# Nanobody mutations against a bacterial DUF2190 family protein

Target, a bacterial DUF2190 family protein: MASGPAKFVQEGGSIDYTPGADVLVGAVVVQADLIGITQAPIKAGQLGSIAVTGVFDFNKAVGAGSAIPAGTLTYWDAAAQNATKNAAAGANKLIGKAVKATVDADTIVRVRLQQ

Starting nanobody, numbered sequentially rather than by an antibody scheme: QVQLQESGGGLVQAGGSLRLSCVASGRTDFINRMVWFRQAPGKERKFVAAINLGATNYAESVKGRFTISRDNAKNTVHLQMNSLKPEDTAVYYCHSNVVFFGAAYWGKGTQVTVSS

Co-folded model of the target and the binder:
Amino acid sequence: MASGPAKFVQEGGSIDYTPGADVLVGAVVVQADLIGITQAPIKAGQLGSIAVTGVFDFNKAVGAGSAIPAGTLTYWDAAAQNATKNAAAGANKLIGKAVKATVDADTIVRVRLQQ
Amino acid sequence: QVQLQESGGGLVQAGGSLRLSCVASGRTDFINRMVWFRQAPGKERKFVAAINLGATNYAESVKGRFTISRDNAKNTVHLQMNSLKPEDTAVYYCHSNVVFFGAAYWGKGTQVTVSS
Repeated sequence: MASGPAKFVQEGGSIDYTPGADVLVGAVVVQADLIGITQAPIKAGQLGSIAVTGVFDFNKAVGAGSAIPAGTLTYWDAAAQNATKNAAAGANKLIGKAVKATVDADTIVRVRLQQ
Repeated sequence: QVQLQESGGGLVQAGGSLRLSCVASGRTDFINRMVWFRQAPGKERKFVAAINLGATNYAESVKGRFTISRDNAKNTVHLQMNSLKPEDTAVYYCHSNVVFFGAAYWGKGTQVTVSS
């Protein structure tokens, strides 16, 4: 039997991650277009993991025009440390879709990871 | 548990200044964002300013007049309010989320009244 160029490794709900600096639990990790969430603190240089699937709450951008309707593509603004509907022409990396509508004054948004 | 306590409100003439403080106490080591909201009588609560890991954001109506800052202790956040206007009259509330715990905390509010 001939084989193709791909092989199953794991289910992929979480992936390996070795940070260059200490990271807290609940940190949003950006690896190019990949978003992952730490579920435990990880010391610099130590092998840990980041969740790349699931539904997570994020701090949301607050104020006029910041509401995120349900189903809206939601991005991580690393400079502001907030979730936003603004892709900023690719500068903000996609988290996934909001699962619940928010209004301008809301401080949290619930997002299903989807990259 | 986290308790938030605002202070520094009062009566001030238009054009004047006030400095609000919000002191967090209790389990504050998980707090990374502090937000000021204000609520005028009969109106919805509105965003004023936020500070999150050093990043600051302001409502358009206060940009250039208000400055949010965190002092060395990280348990206190200040809102410096300059060039105050009668429309800044409101109860000012300090707010924080600890997203990891699914918890939201509010202070009791401090009244700011700007007379013409």

All structures and changes in binding described here come from computation, not experiment.

## Asp52 and Lys99

The binder takes aspartate in place of Asn52 (CDR2) and lysine in place of Val99 (CDR3), and predicted binding is greatly reduced. Asn52 hydrogen-bonds to the backbone of target Gln81, while Val99 rests against target Asp57 and Ile108. The mutant has no reliable pose. Either new charge may be costly to bury, despite the acidic target residue near lysine.

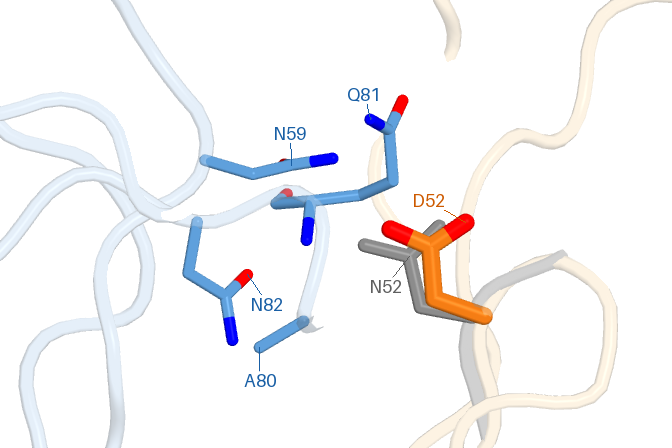
Aspartate in place of Asn52, overlaid on the earlier pose near target Gln81 and Asn82, with the old side chain gray, the new orange and target residues blue. The close-ups each come from a single predicted structure, whose polar contacts are dashed; the text follows the consensus of the predictions, so the two can differ.

## Arg57 and Pro100

With arginine in place of Asn57 (CDR2) and proline in place of Phe100 (CDR3), the modelled interface deteriorates sharply. Binder Asn57 only grazes target Ala80 and Asn82, and Phe100 covers target Val25. No dependable pose emerges; arginine may crowd the site, or proline may distort CDR3.

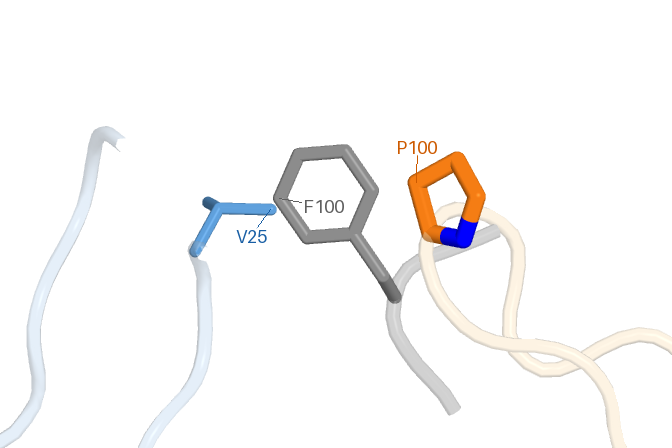
Proline in place of Phe100, overlaid on the earlier pose beside target Val25.

## Gln55 and Asp57

Glutamine in place of Ala55 (CDR2) and aspartate in place of Asn57 make a far poorer predicted binder. Both original residues lie by target Ala80, with Ala55 making the firmer contact. The mutant's placement is uncertain, but added length or charge plausibly suits this small nonpolar patch badly.

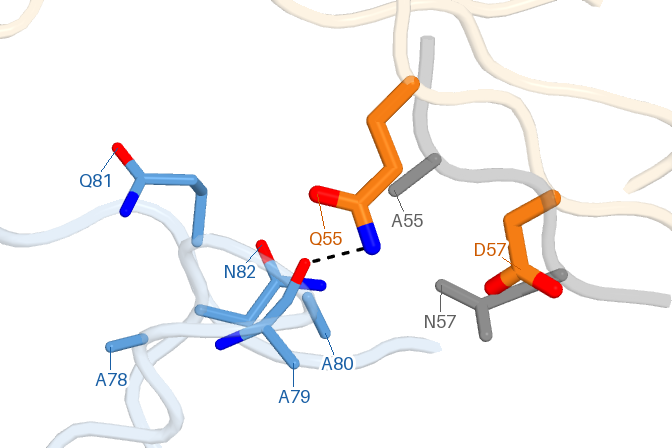
Glutamine in place of Ala55 and aspartate in place of Asn57, near target Ala80 and Gln81.

## Tyr55 and Tyr99

Tyrosine in place of both Ala55 and Val99 is computed to be highly unfavorable. The small originals fit against target Ala80 and against target Asp57 and Ile108, respectively. The rings may need more room, though the mutant docks too uncertainly to tell.

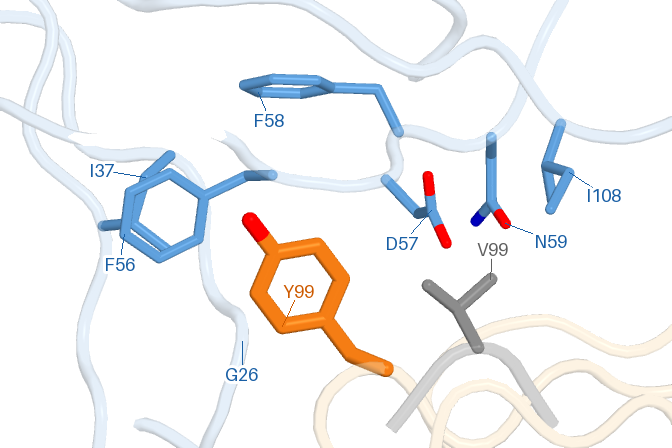
Tyrosine in place of Val99, near target Asp57, Phe58 and Ile108.

## Tyr33 and Leu100

Predicted affinity is lower with tyrosine in place of Arg33 (CDR1) and leucine in place of Phe100. Arg33 hydrogen-bonds to target Asn59 and Asn82 and to the backbone of target Lys60 and Thr107. Tyrosine still lies against Asn59 but keeps only the Lys60 bond. Since leucine preserves the contact with target Val25, the thinner polar network is the likelier cause.

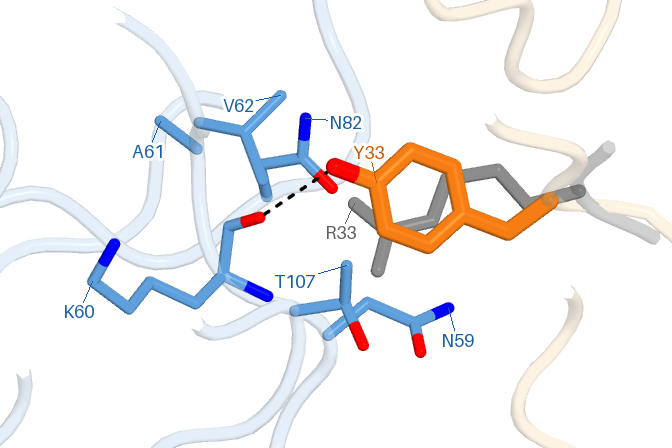
Tyrosine in place of Arg33, among target Asn59, Lys60, Asn82 and Thr107.

## Asn33 and Tyr55

Asparagine in place of Arg33, with tyrosine in place of Ala55, reduces predicted binding severely and leaves no trustworthy pose. Asparagine is probably too short to span arginine's partners, and tyrosine may again crowd target Ala80.

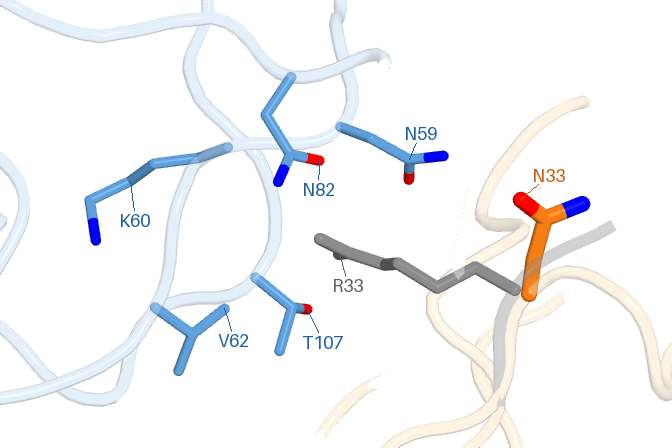
Asparagine in place of Arg33, overlaid on the earlier pose near target Asn59, Lys60 and Thr107.

## Lys33 and Asp52

Lysine in place of Arg33 and aspartate in place of Asn52 give much lower predicted affinity. The pose is unresolved, so any explanation is tentative. Lysine keeps the charge but lacks arginine's broad hydrogen-bonding head, and aspartate cannot donate a bond to the backbone of target Gln81.

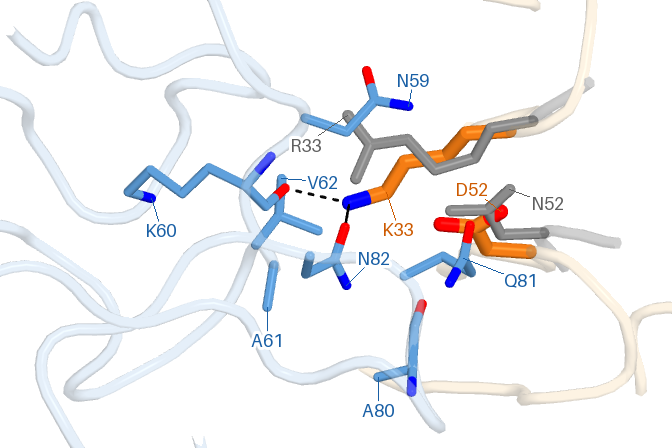
Lysine in place of Arg33 and aspartate in place of Asn52, near target Asn59, Gln81 and Asn82.

## Leu99 and Leu100

With leucine in place of both Val99 and Phe100, the modelled interface improves. Leu99 keeps valine's contacts with target Asp57 and Ile108 and also reaches target Phe58. Leu100 gives up the contact with target Val25. The longer aliphatic reach at 99 may explain the gain, although neither mutation is tested alone. This mutant replaces the starting design as the incumbent.

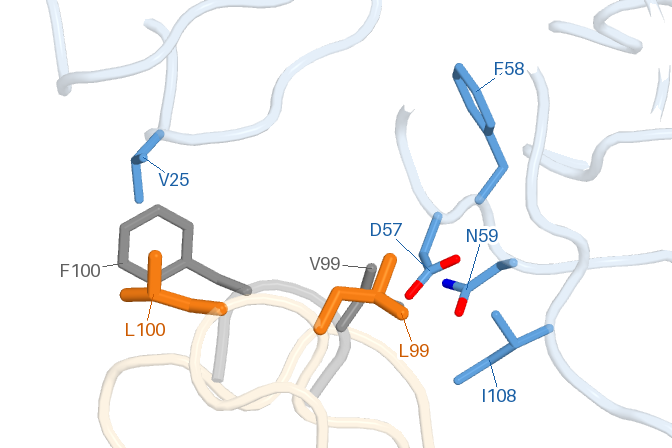
Leucine in place of Val99 and Phe100, near target Val25, Asp57, Phe58 and Ile108.

## Gln53 and Arg57

Glutamine in place of Leu53 (CDR2) and arginine in place of Asn57 are computed to be strongly unfavorable. Leu53 only brushes target Leu24 and Gln81, and Asn57 skims target Ala80 and Asn82. Such light contacts do little to explain why the mutant lacks a reliable pose, though arginine's bulk is again a suspect.

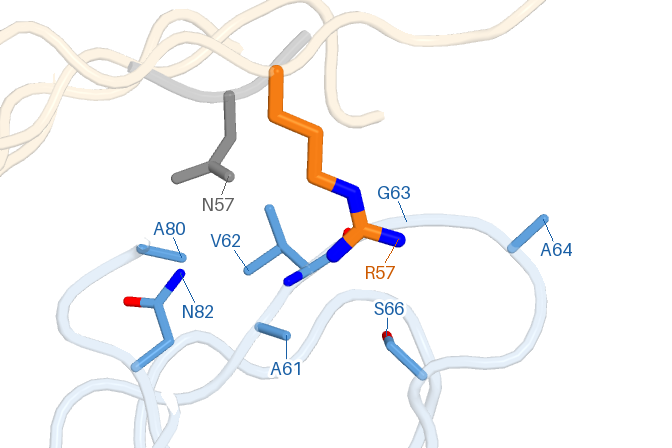
Arginine in place of Asn57, near target Val62, Ala80 and Asn82.

## Ala32 and Val53

The mutant with alanine in place of Asn32 (CDR1) and valine in place of Leu53 is a much poorer predicted binder. Position 32 loses its faint contact with target Asn59, and position 53 slips away from target Leu24 while still grazing Gln81. These small changes do not account for so large a drop.

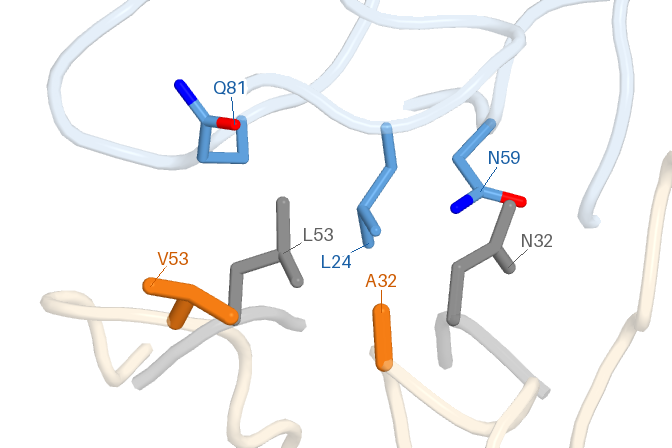
Alanine in place of Asn32 and valine in place of Leu53, near target Leu24, Asn59 and Gln81.

## Phe52 and Val99

Predicted binding falls steeply with phenylalanine in place of Asn52 and valine in place of Leu99. The ring cannot reproduce the bond to target Gln81's backbone and only skims Gln81 and Asn59. Valine trades target Phe58 for Asn59, and binder Asn97 loses its bond to target Thr107. Poorer fit at both mutated sites may contribute.

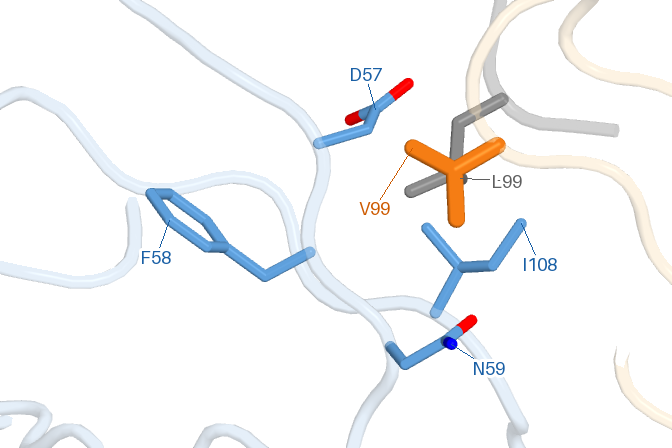
Valine in place of Leu99, near target Asp57, Phe58, Asn59 and Ile108.

## Glu55 and Ala99

Glutamate in place of Ala55 and alanine in place of Leu99 make the modelled interface deteriorate badly, with no dependable pose. Glutamate brings charge to a close contact with target Ala80 and Gln81, while alanine probably falls short of target Phe58 and Ile108.

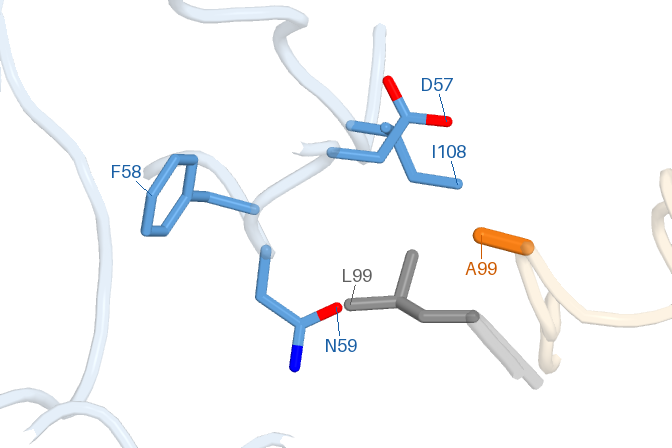
Alanine in place of Leu99, overlaid on the earlier pose near target Asp57, Phe58 and Ile108.

## Thr52 and Pro54

With threonine in place of Asn52 and proline in place of Gly54 (CDR2), predicted affinity is higher. Threonine stays against target Gln81 without the backbone hydrogen bond, so that bond appears dispensable. Position 54 has no persistent target contact before or after. Proline may stiffen the loop in a useful shape, but the contacts alone do not explain the gain. Both mutations join the incumbent.

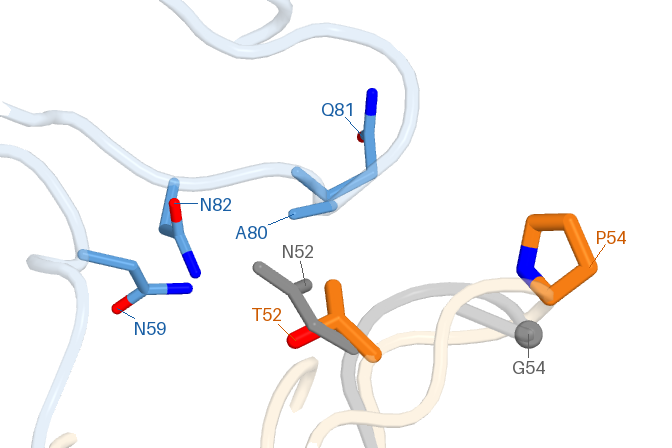
Threonine in place of Asn52 and proline in place of Gly54, near target Ala80 and Gln81.

## Trp55 and Ala57

Tryptophan in place of Ala55 and alanine in place of Asn57 greatly reduce predicted binding. Tryptophan keeps target Gln81 but loses Ala80. Alanine touches Ala80 without the backbone bond that Asn57 makes in the incumbent.

The binder also shifts. Its Arg33 exchanges backbone bonds to target Lys60 and Thr107 for one to Gln81, and its framework Phe37 leaves Thr107. Binder Asn97 gains bonds to target Asn59 and the Thr107 backbone, apparently too little to compensate.

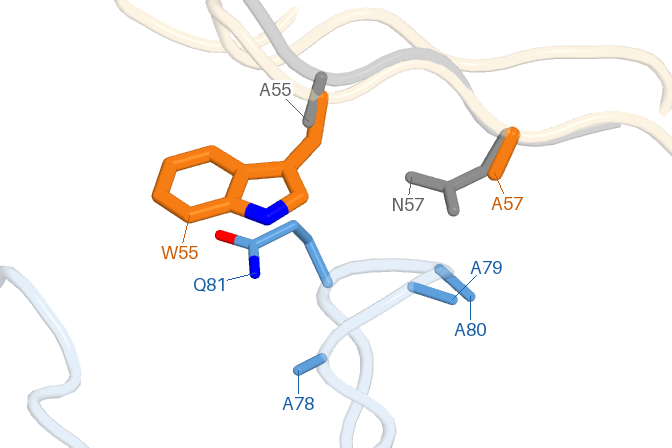
Tryptophan in place of Ala55 and alanine in place of Asn57, near target Ala80 and Gln81, with the old binder overlaid on the new pose.

## Ile34 and Phe97

Isoleucine in place of Met34 (CDR1) and phenylalanine in place of Asn97 (CDR3) yield a better predicted binder. Phe97 gives up the hydrogen bond to target Thr107 but keeps contact with target Ile108, a good chemical match for a nonpolar ring. Binder Phe37 now also reaches target Ala105. Position 34 makes no lasting target contact in either form, so any contribution is probably indirect. This mutant becomes the incumbent.

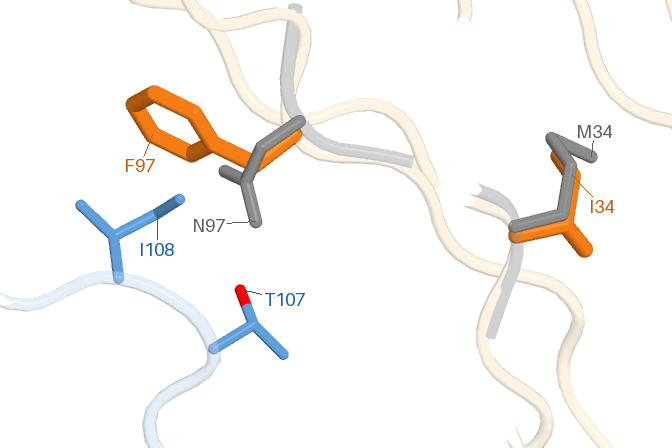
Isoleucine in place of Met34 and phenylalanine in place of Asn97, with target Thr107 and Ile108.

## Asn33 and Gly99

Asparagine in place of Arg33 and glycine in place of Leu99 are computed to be very unfavorable. The mutant cannot be placed reliably. Shortening both residues probably weakens the polar network around target Lys60 and uncovers target Ile108.

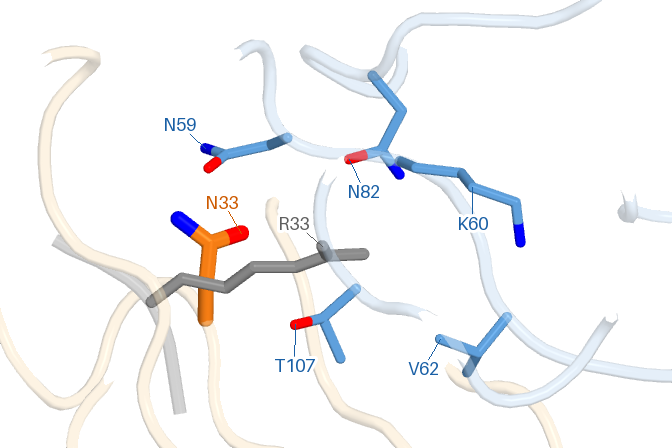
Asparagine in place of Arg33, near target Lys60, Asn82 and Thr107.

## Arg57 and Leu97

Predicted affinity is far lower with arginine in place of Asn57 and leucine in place of Phe97. No credible pose results. Arginine may disrupt the bond to target Ala80's backbone, and leucine may cover target Ile108 less well than the ring.

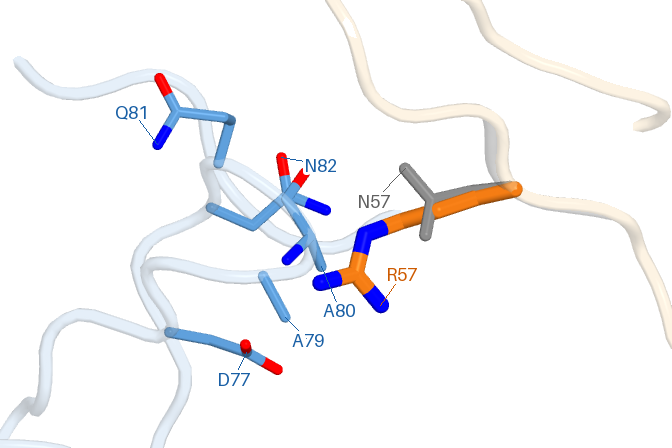
Arginine in place of Asn57, overlaid on the earlier pose near target Ala80, Gln81 and Asn82.

## Leu97 and His99

With leucine in place of Phe97 and histidine in place of Leu99, the modelled interface deteriorates heavily and the pose becomes uncertain. Both original residues lean on target Ile108. A smaller side chain beside a polar ring may suit that surface poorly, even with target Asp57 nearby.

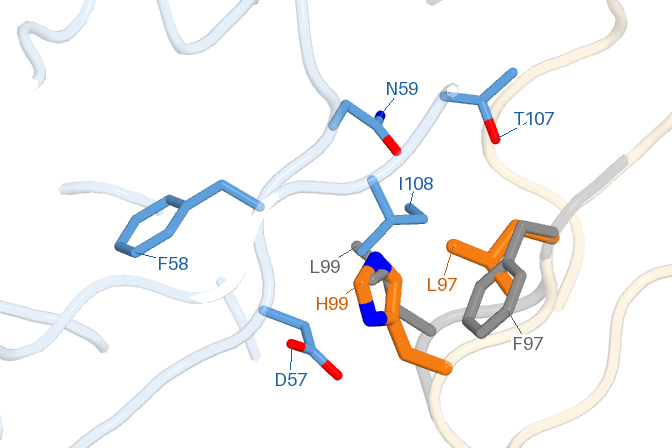
Leucine in place of Phe97 and histidine in place of Leu99, overlaid on the earlier pose near target Asp57 and Ile108.

## The resulting design

The best design carries Ile34, Thr52, Pro54, Phe97, Leu99 and Leu100. It is a far better predicted binder than the start, with a confidently modelled interface.

Its sequence: QVQLQESGGGLVQAGGSLRLSCVASGRTDFINRIVWFRQAPGKERKFVAAITLPATNYAESVKGRFTISRDNAKNTVHLQMNSLKPEDTAVYYCHSFVLLFGAAYWGKGTQVTVSS

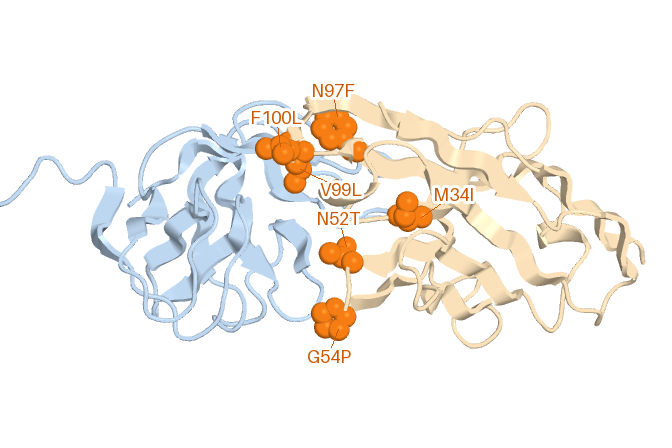
The whole final complex, with the target pale blue, the binder pale orange and side chains that differ from the start as orange spheres.

## What the target wants

The predictions favor a polar anchor flanked by nonpolar contacts. Binder Arg33 lies along target Asn59 and bonds to Asn82 and the backbone of Lys60 and Thr107, while binder His95 also bonds to Thr107. Aromatic Phe97 and aliphatic Leu99 cover target Ile108, with Leu99 also meeting Asp57. Framework Phe37 and Phe47, like His95 never mutated, cover the target's Val62 loop.

Against target Ala80 and Gln81, the models prefer compact, neutral CDR2 residues: Thr52, Ala55 and Asn57, supported perhaps by Pro54. Contact with target Val25 appears optional.

The predictions argue against replacing Arg33, adding bulk or charge at binder positions 52, 55 and 57, trading Phe97 for leucine, or making position 99 tiny, charged or aromatic. Trimming Asn32 and Leu53 together is also disfavored. Because every mutant carries paired mutations, each single-position preference remains an inference.